# Designing a minibinder against N-alpha-acetyltransferase 38

The target is N-alpha-acetyltransferase 38, NatC auxiliary subunit.

Target sequence: MRIKMTDGRILIGAFVCTDKDRNIILGSCDEYVNSPDSDEKEEPRVLGLAMVPGHHIVSIEIDDPET

Starting binder: SNEEVARLIAALERMISSMKDLKKETDDKDAVDEIIKELEEILKEVKKSGDVSVAKSPAFRRLLLRMASLNRKYFKKLFQ

Computed backbone of the complex, before any changes:
């Protein structure tokens, strides 16, 4: 799962759970300040378990083809 | 470190709160209750021992996968 945030950060991790306020918890979460699509060899900040506030979410991309 | 323990405790408490919200929205209430009980037990153990190694265990990873499976329909409902 890939989440773009309102401040431009990109979070990549495994979906764990959500709630009625659209907050999302990611497992094994990595944080990128710049797009991970850039050819820059950016090392992400390793967050592990991360809570993503719903009001900070711009977009969500899911790699699961059957969802 | 004490910071790692505090972060894990906060994350576990948030997961429990999230699963309680899910319980109100799903038909799978018994499965959600089982996970809440497992999370609460882990939370008690972490608070007592101060040991964060449980968060890296295969059993904890399997618990997160079960949570994801139960939350998949709810995620689709909320984020459509």
């Amino acid at each position: 799962m890939r989440i773009k945030m309102t401040d431009g950060r990109i979070l990549i991790g495994a979906f764990v759970c959500t709630d009625k306020d659209r907050n999302i918890i990611l497992g094994s979460c990595d944080e990128y300040v710049n797009s991970p699509d850039s050819d820059e060899k950016e090392e992400p900040r390793v967050l592990g378990l991360a809570m993503v506030p719903g009001h900070h979410i711009v977009s969500i991309e899911i790699d699961d083809p059957e969802t | 470190s004490n910071e790692e323990v505090a972060r894990l405790i906060a994350a576990l408490e948030r997961m429990i709160s999230s699963m309680k919200d899910l319980k109100k929205e799903t038909d799978d209430k018994d499965a959600v209750d089982e996970i809440i009980k497992e999370l609460e037990e882990i939370l008690k153990e972490v608070k007592k021992s101060g040991d964060v190694s449980v968060a890296k265990s295969p059993a904890f990873r399997r618990l997160l996968l079960r949570m994801a499976s139960l939350n998949r329909k709810y995620f689709k409902k909320l984020f459509q």

Every structure and outcome described here comes from a computed prediction, not a measurement.

## 1. Ser18Asp and Leu78Ser

Binder Ser18, in helix 1, rests on target Cys17 and hydrogen-bonds to the backbone of target Thr18. Binder Leu78, in helix 4, uses its backbone to hydrogen-bond to target Arg22.

Modelled against the target, this variant shows a large loss in affinity, so the starting design remains the running best. No reliable bound arrangement emerges. Aspartate may be too large for this spot, or repelled by nearby target Asp19, but either substitution could be responsible.

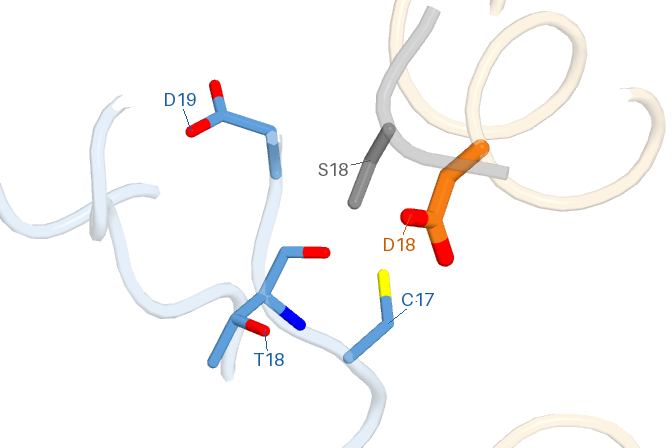
Ser18Asp, with the old side chain gray, the new one orange, and target Cys17, Thr18 and Asp19 blue. In every panel, a dashed line is a polar contact in that particular model; the discussion ignores those that don't recur across predictions.

## 2. Ala11Ile, Leu65Arg and Ser69Arg

Binder Ala11, in helix 1, touches target Leu49. Binder Leu65 and Ser69, in helix 4, have no consistent target contact.

Together the substitutions are predicted to improve binding, and all three are carried forward. Ile11 reaches target Ile25 as well as Leu49, and binder Arg7 gains a hydrogen bond to the Leu49 backbone. Neither new arginine engages the target, so fuller hydrophobic packing by isoleucine is the likeliest explanation, though it is not tested alone.

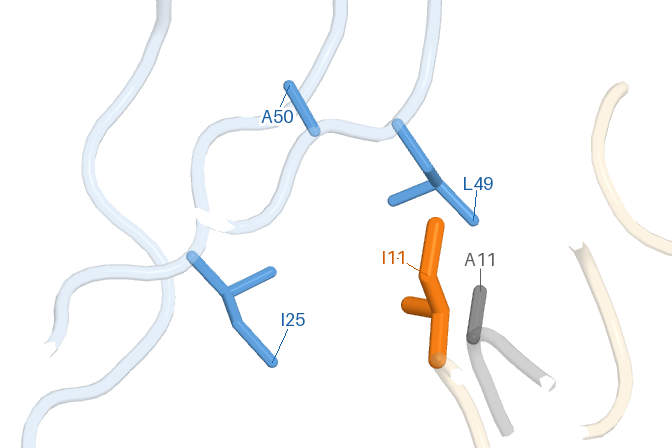
Ala11Ile beside target Ile25, Leu49 and Ala50.

## 3. Arg14Glu and Tyr74His

Binder Arg14, in helix 1, forms a salt bridge with target Asp19 and touches Ile25. Binder Tyr74, in helix 4, lies against target Thr18 and Asp19 and hydrogen-bonds to the Lys20 backbone.

The variant is predicted to be a far worse binder than the running best and is dropped. Glu14 puts a negative charge near target Asp19, while His74 only grazes Thr18. Repulsion and the lost tyrosine contacts may both contribute.

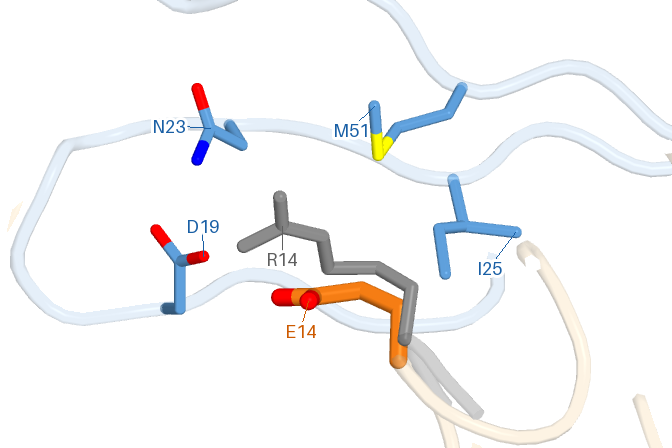
Arg14Glu near target Asp19, Ile25 and Met51.

## 4. Ser18Asp, Ala55Asp and Met67Phe

Binder Ser18 contacts target Cys17 and Thr18. Binder Ala55, in helix 3, brushes target Leu49, and Met67, in helix 4, covers target Val16 and Cys17.

Introduced into this binder, the substitutions are a major setback for predicted binding and are discarded. The complex is too uncertain for its contacts to be read. Ser18Asp has now appeared in two such variants, which makes it a suspect.

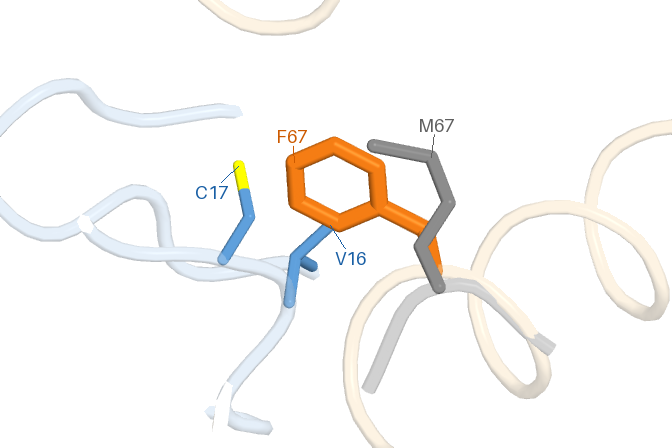
Met67Phe laid onto the earlier design's pose, beside target Val16 and Cys17.

## 5. Asn71Leu and Phe79Trp

In binder helix 4, Asn71 touches target Phe15 and Cys17 and hydrogen-bonds to the Thr18 backbone. Binder Phe79 sits against target Arg22, Ile24 and Ile60.

The computed result is a large loss in affinity, and neither substitution is kept. Leu71 retains the packing without the hydrogen bond, and Trp79 adds contact with target Ile57 and a hydrogen bond to Thr18. However, the backbone hydrogen bond between binder Ala68 and target Val16 disappears, suggesting that added bulk displaces the helix.

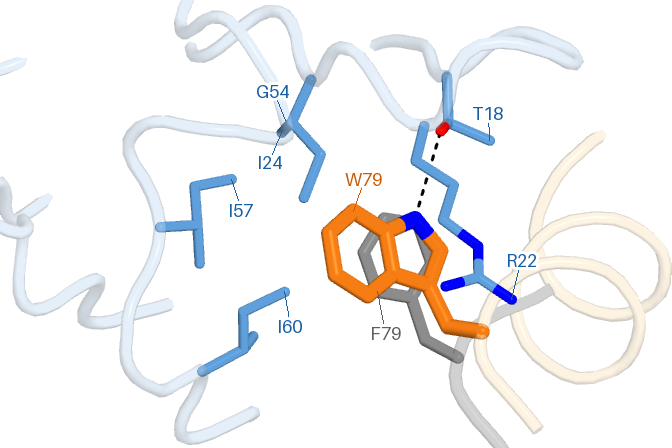
Phe79Trp among target Thr18, Arg22, Ile24, Ile57 and Ile60.

## 6. Met67Leu, Asn71Arg and Lys76Leu

Binder Met67 and Asn71 lie along the target strand from Phe15 to Thr18. Binder Lys76, also in helix 4, forms salt bridges with target Asp64 and Glu66.

These substitutions are expected to impair binding severely and are dropped. Leu67 and Arg71 still touch the strand, but the salt bridges vanish, as does the backbone bond from binder Ala68 to target Val16. Crowding at position 71 is again a plausible cause.

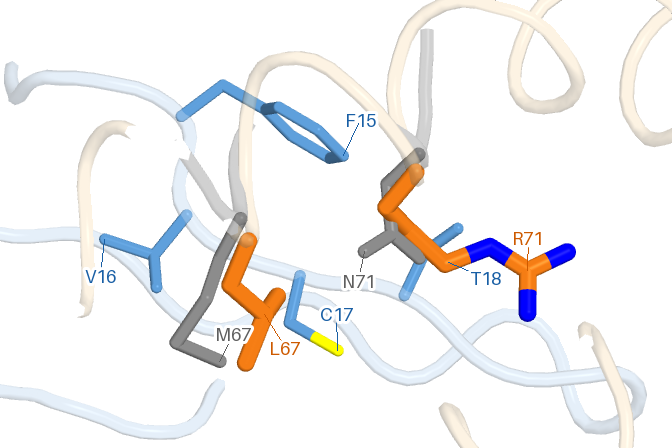
Asn71Arg and Met67Leu along target Phe15, Val16, Cys17 and Thr18.

## 7. Leu8Gly, Ser18Leu and Phe79Val

Binder Leu8, in helix 1, grazes target Leu49. Ser18 meets target Cys17 and Thr18, and Phe79 meets target Arg22, Ile24 and Ile60.

In the prediction, this variant binds far worse than the running best, which stays. Leu18 touches target Cys17, Asp19 and Ile25, Gly8 loses contact, and Val79 hardly reaches target Ile60. Lost aromatic packing, bulk at position 18 and a helix-weakening glycine could each do harm.

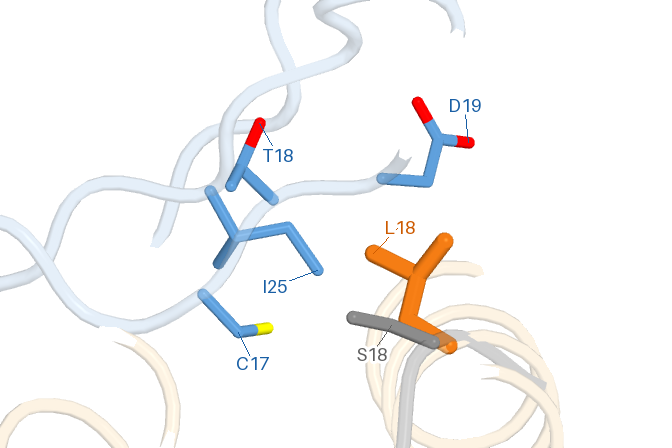
Ser18Leu near target Cys17, Thr18, Asp19 and Ile25.

## 8. Phe75Thr and Phe79Tyr

Binder Phe75, in helix 4, covers a hydrophobic patch of target Met1, Phe15, Ile60 and Ile62. Phe79 covers the adjoining target Arg22, Ile24 and Ile60.

The pair is a large setback for modelled binding and is not kept. Neither new residue holds on to the target, and binder Tyr74 and Leu78 also lose contacts. The end of the helix seems to come loose when this face becomes more polar.

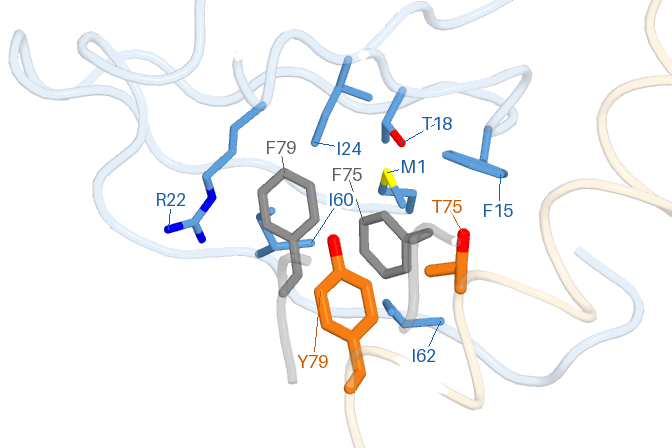
Phe75Thr and Phe79Tyr with target Met1, Phe15, Arg22, Ile24, Ile60 and Ile62.

## 9. Leu64Glu, Met67Pro and Phe79Ser

Along binder helix 4, Leu64 touches target Val16, Met67 touches target Val16 and Cys17, and Phe79 touches target Arg22, Ile24 and Ile60.

The variant shows a steep loss in predicted affinity and is discarded. It has no dependable placement on the target, probably because three hydrophobic side chains are replaced at once and proline disrupts helices.

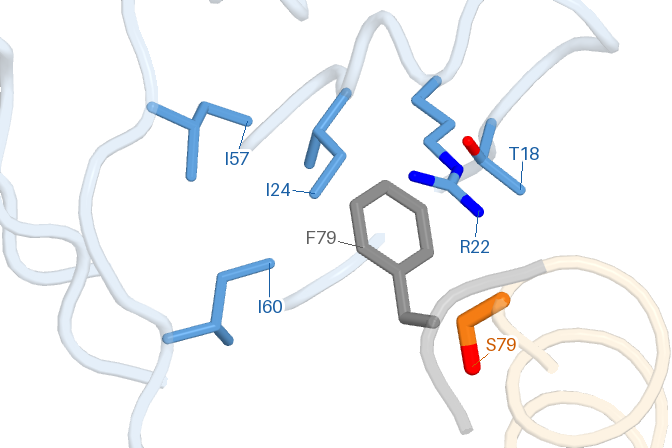
Phe79Ser laid onto the earlier design's pose, near target Arg22, Ile24 and Ile60.

## 10. Arg7Ile and Arg14Ile

Binder Arg7, in helix 1, hydrogen-bonds to the backbone of target Leu47 and Leu49. Arg14 pairs with target Asp19 and touches Ile25.

The substitutions are predicted to impair binding greatly and are dropped. Ile7 makes no lasting contact, and Ile14 lies against target Ile25 and Met51 without a salt bridge. An isoleucine side chain cannot donate hydrogen bonds, so losing the anchor at position 7 may matter, although the two effects are not separated.

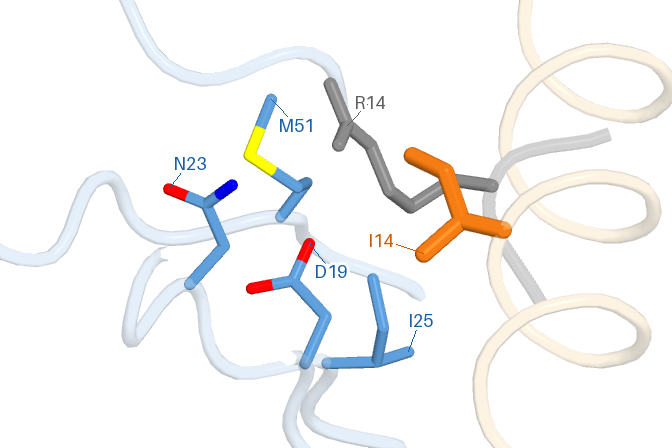
Arg14Ile near target Asp19, Ile25 and Met51.

## 11. Ser18Arg, Asn71Leu and Arg72Tyr

Binder Ser18 and Asn71 both touch target Cys17 and hydrogen-bond to the Thr18 backbone. Binder Arg72, in helix 4, skims target Phe15 and Glu66.

This variant is computed to be a much worse binder than the running best and is set aside. No trustworthy complex is obtained, but the result fits the idea that positions 18 and 71 have little room.

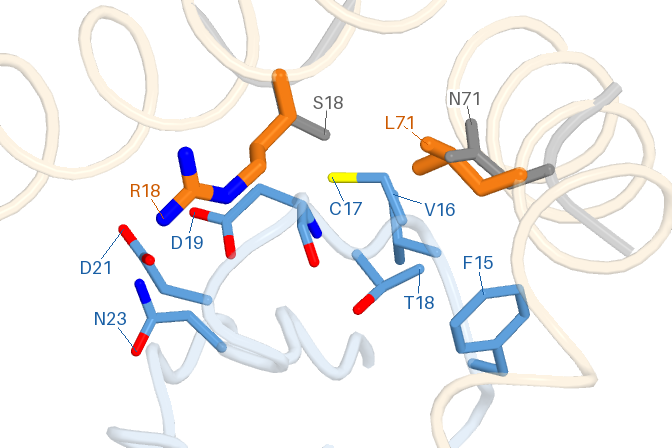
Ser18Arg and Asn71Leu laid onto the earlier design's pose, along target Phe15 to Asp19.

## 12. Arg7Lys and Ala68Ser

Binder Arg7 bonds to the backbone of target Leu47 and Leu49. Ala68, in helix 4, sits on target Phe15 and Val16 and shares a backbone hydrogen bond with the latter.

The pair is roughly neutral for predicted binding and is not carried forward. Lys7 makes the same bonds as arginine. Ser68 keeps the bond to target Val16 and adds one to the Phe15 backbone, but gives up packing on Val16. Both replacements appear conservative enough to preserve the fit.

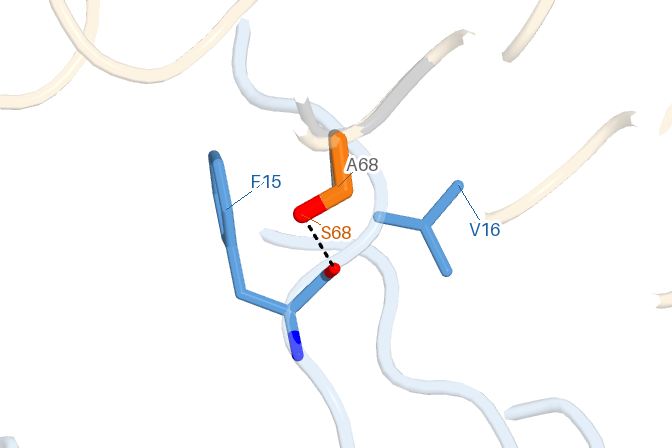
Ala68Ser against target Phe15 and Val16.

## 13. Arg14Phe, Ala55Ser and Lys76Arg

Binder Arg14 pairs with target Asp19, Ala55 brushes target Leu49, and Lys76 pairs with target Asp64 and Glu66.

Modelled affinity is essentially unchanged, and the running best stays. Phe14 spreads over target Asp19, Asn23, Ile25 and Met51, while Ser55 and Arg76 make no persistent contact. The salt bridges therefore seem dispensable, perhaps because the ring's broad packing compensates.

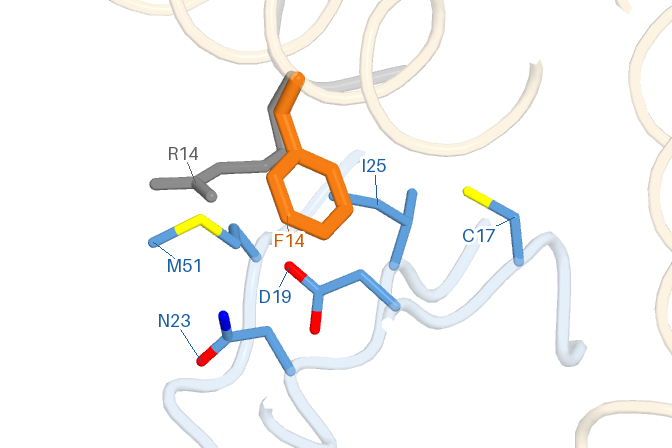
Arg14Phe beside target Asp19, Asn23, Ile25 and Met51.

## 14. Ser18Ala and Asn71Ser

Binder Ser18 and Asn71 approach target Cys17 from different helices, each hydrogen-bonding to the backbone of target Thr18.

The substitutions are expected to improve binding, and both join the running best. Ala18 touches target Asp19, Ser71 stays against target Phe15 and Cys17, and binder Met19 now reaches Cys17 too. Both hydrogen bonds to Thr18 are gone. Smaller side chains may allow a closer fit that outweighs those bonds, though neither substitution can be credited alone.

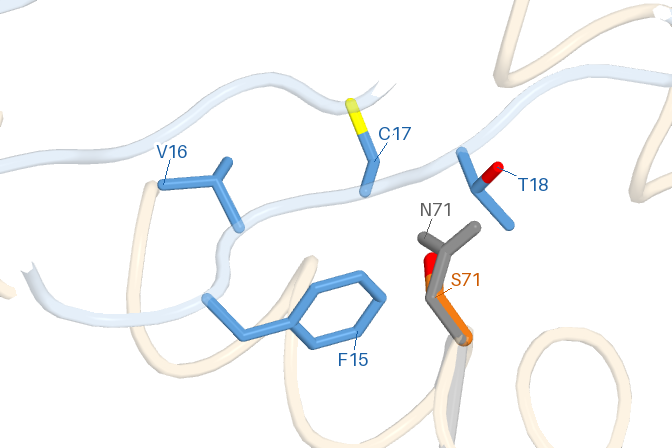
Asn71Ser along target Phe15, Val16, Cys17 and Thr18.

## 15. Leu64Tyr, Arg72Gln and Phe79Tyr

Binder Leu64 rests on target Val16, Arg72 grazes target Phe15, and Phe79 covers target Arg22, Ile24 and Ile60.

The variant is predicted to bind far worse than the running best and is dropped. All these contacts survive, and Tyr79 adds a hydrogen bond to the backbone of target Arg22. The contacts do not explain the loss.

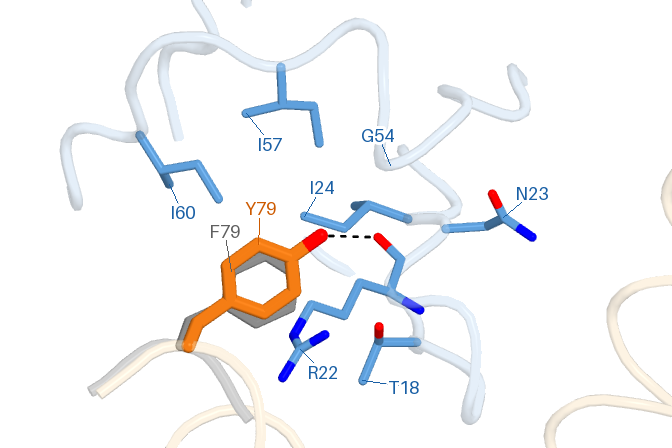
Phe79Tyr among target Arg22, Ile24 and Ile60.

## 16. Ser49Thr, Ala55Lys and Phe75Leu

Binder Ser49, in helix 2, and Ala55 have no stable target contact in the running best. Phe75 covers target Met1, Phe15, Ile60 and Ile62.

The substitutions are about neutral for computed binding and are not kept. Leu75 holds the same patch and also touches target Thr18, suggesting that an aliphatic side chain can serve here.

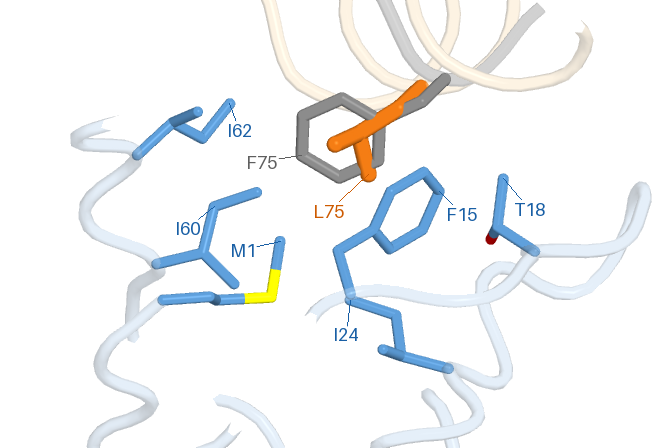
Phe75Leu among target Met1, Phe15, Thr18, Ile60 and Ile62.

## 17. Asp33Ser and Phe75Leu

Binder Asp33, in helix 2, does not engage the target, while Phe75 occupies its hydrophobic patch.

Predicted affinity shows no real change, and the running best stays. Leu75 again covers the patch, which may be why. Binder Tyr74 loses its hydrogen bond to target Lys20 at no evident net cost.

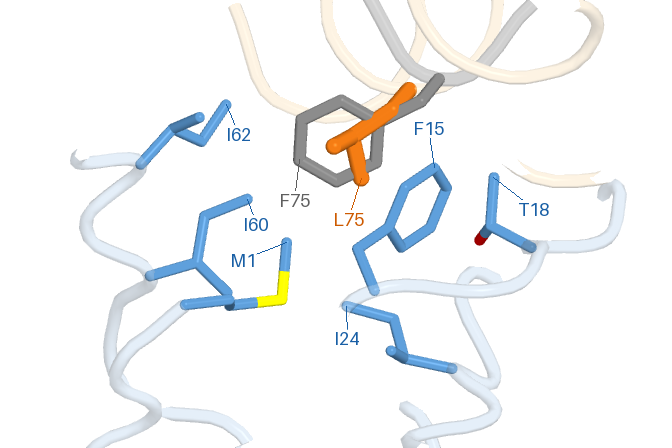
Phe75Leu with target Met1, Phe15, Ile60 and Ile62.

## 18. Ser49Thr and Phe75Leu

Binder Ser49 has no regular partner on the target, and Phe75 lies on target Met1, Phe15, Ile60 and Ile62.

The pair is expected to make little difference to binding and is not carried forward. Leu75 keeps these contacts and adds target Thr18. Three similar results suggest that this position needs hydrophobic bulk but not an aromatic ring.

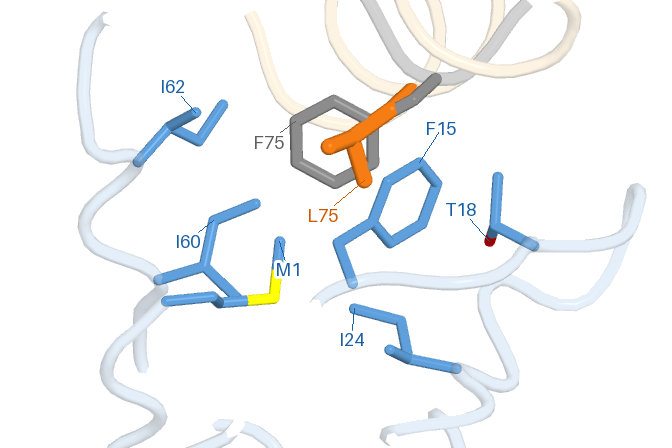
Phe75Leu facing target Met1, Phe15, Thr18, Ile60 and Ile62.

## The best design and what the target wants

The overall best is variant 14, which carries Ala11Ile, Ser18Ala, Leu65Arg, Ser69Arg and Asn71Ser. It is predicted to bind far better than the start, with a confidently modelled interface.

Final binder: SNEEVARLIAILERMISAMKDLKKETDDKDAVDEIIKELEEILKEVKKSGDVSVAKSPAFRRLLRRMARLSRKYFKKLFQ

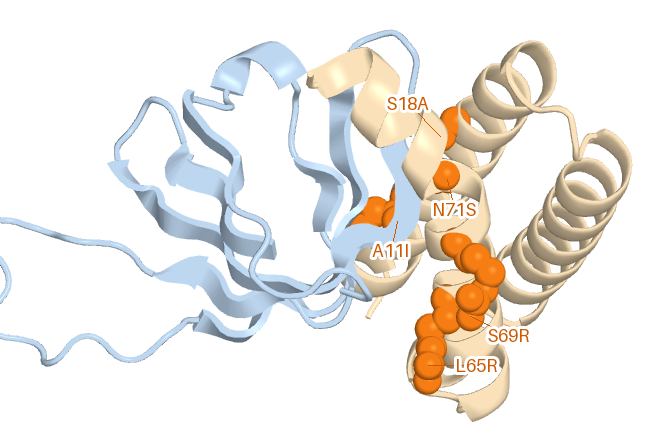
The final complex, with the target pale blue, the binder pale orange, and side chains that differ from the start as orange spheres.

The predictions favor a largely hydrophobic face built from binder helices 1 and 4. Binder Ile11 and Met15 cover target Ile25 and Leu49, with binder Phe60 also on Leu49, while arginine or lysine at position 7 bonds to the nearby target backbone. Binder Leu64 and Met67 cover target Val16. Where the helices meet the target strand from Phe15 to Asp19, small residues are favored: alanine at 18, alanine or serine at 68, and serine at 71. Toward the end of helix 4, the favored residues are tyrosine at 74, phenylalanine or leucine at 75, and phenylalanine at 79, with the Leu78 backbone bonding to target Arg22. Binder position 14 accepts arginine or phenylalanine.

The predictions disfavor acidic residues at binder positions 14 and 18, near target Asp19, as well as bulk at 18 or 71, loss of the hydrogen-bond donor at 7, and a small polar residue at 75. Every variant replacing Phe79 fares badly, as do those placing glycine or proline in an interface helix. Because these substitutions all come in combinations, each warning remains an inference.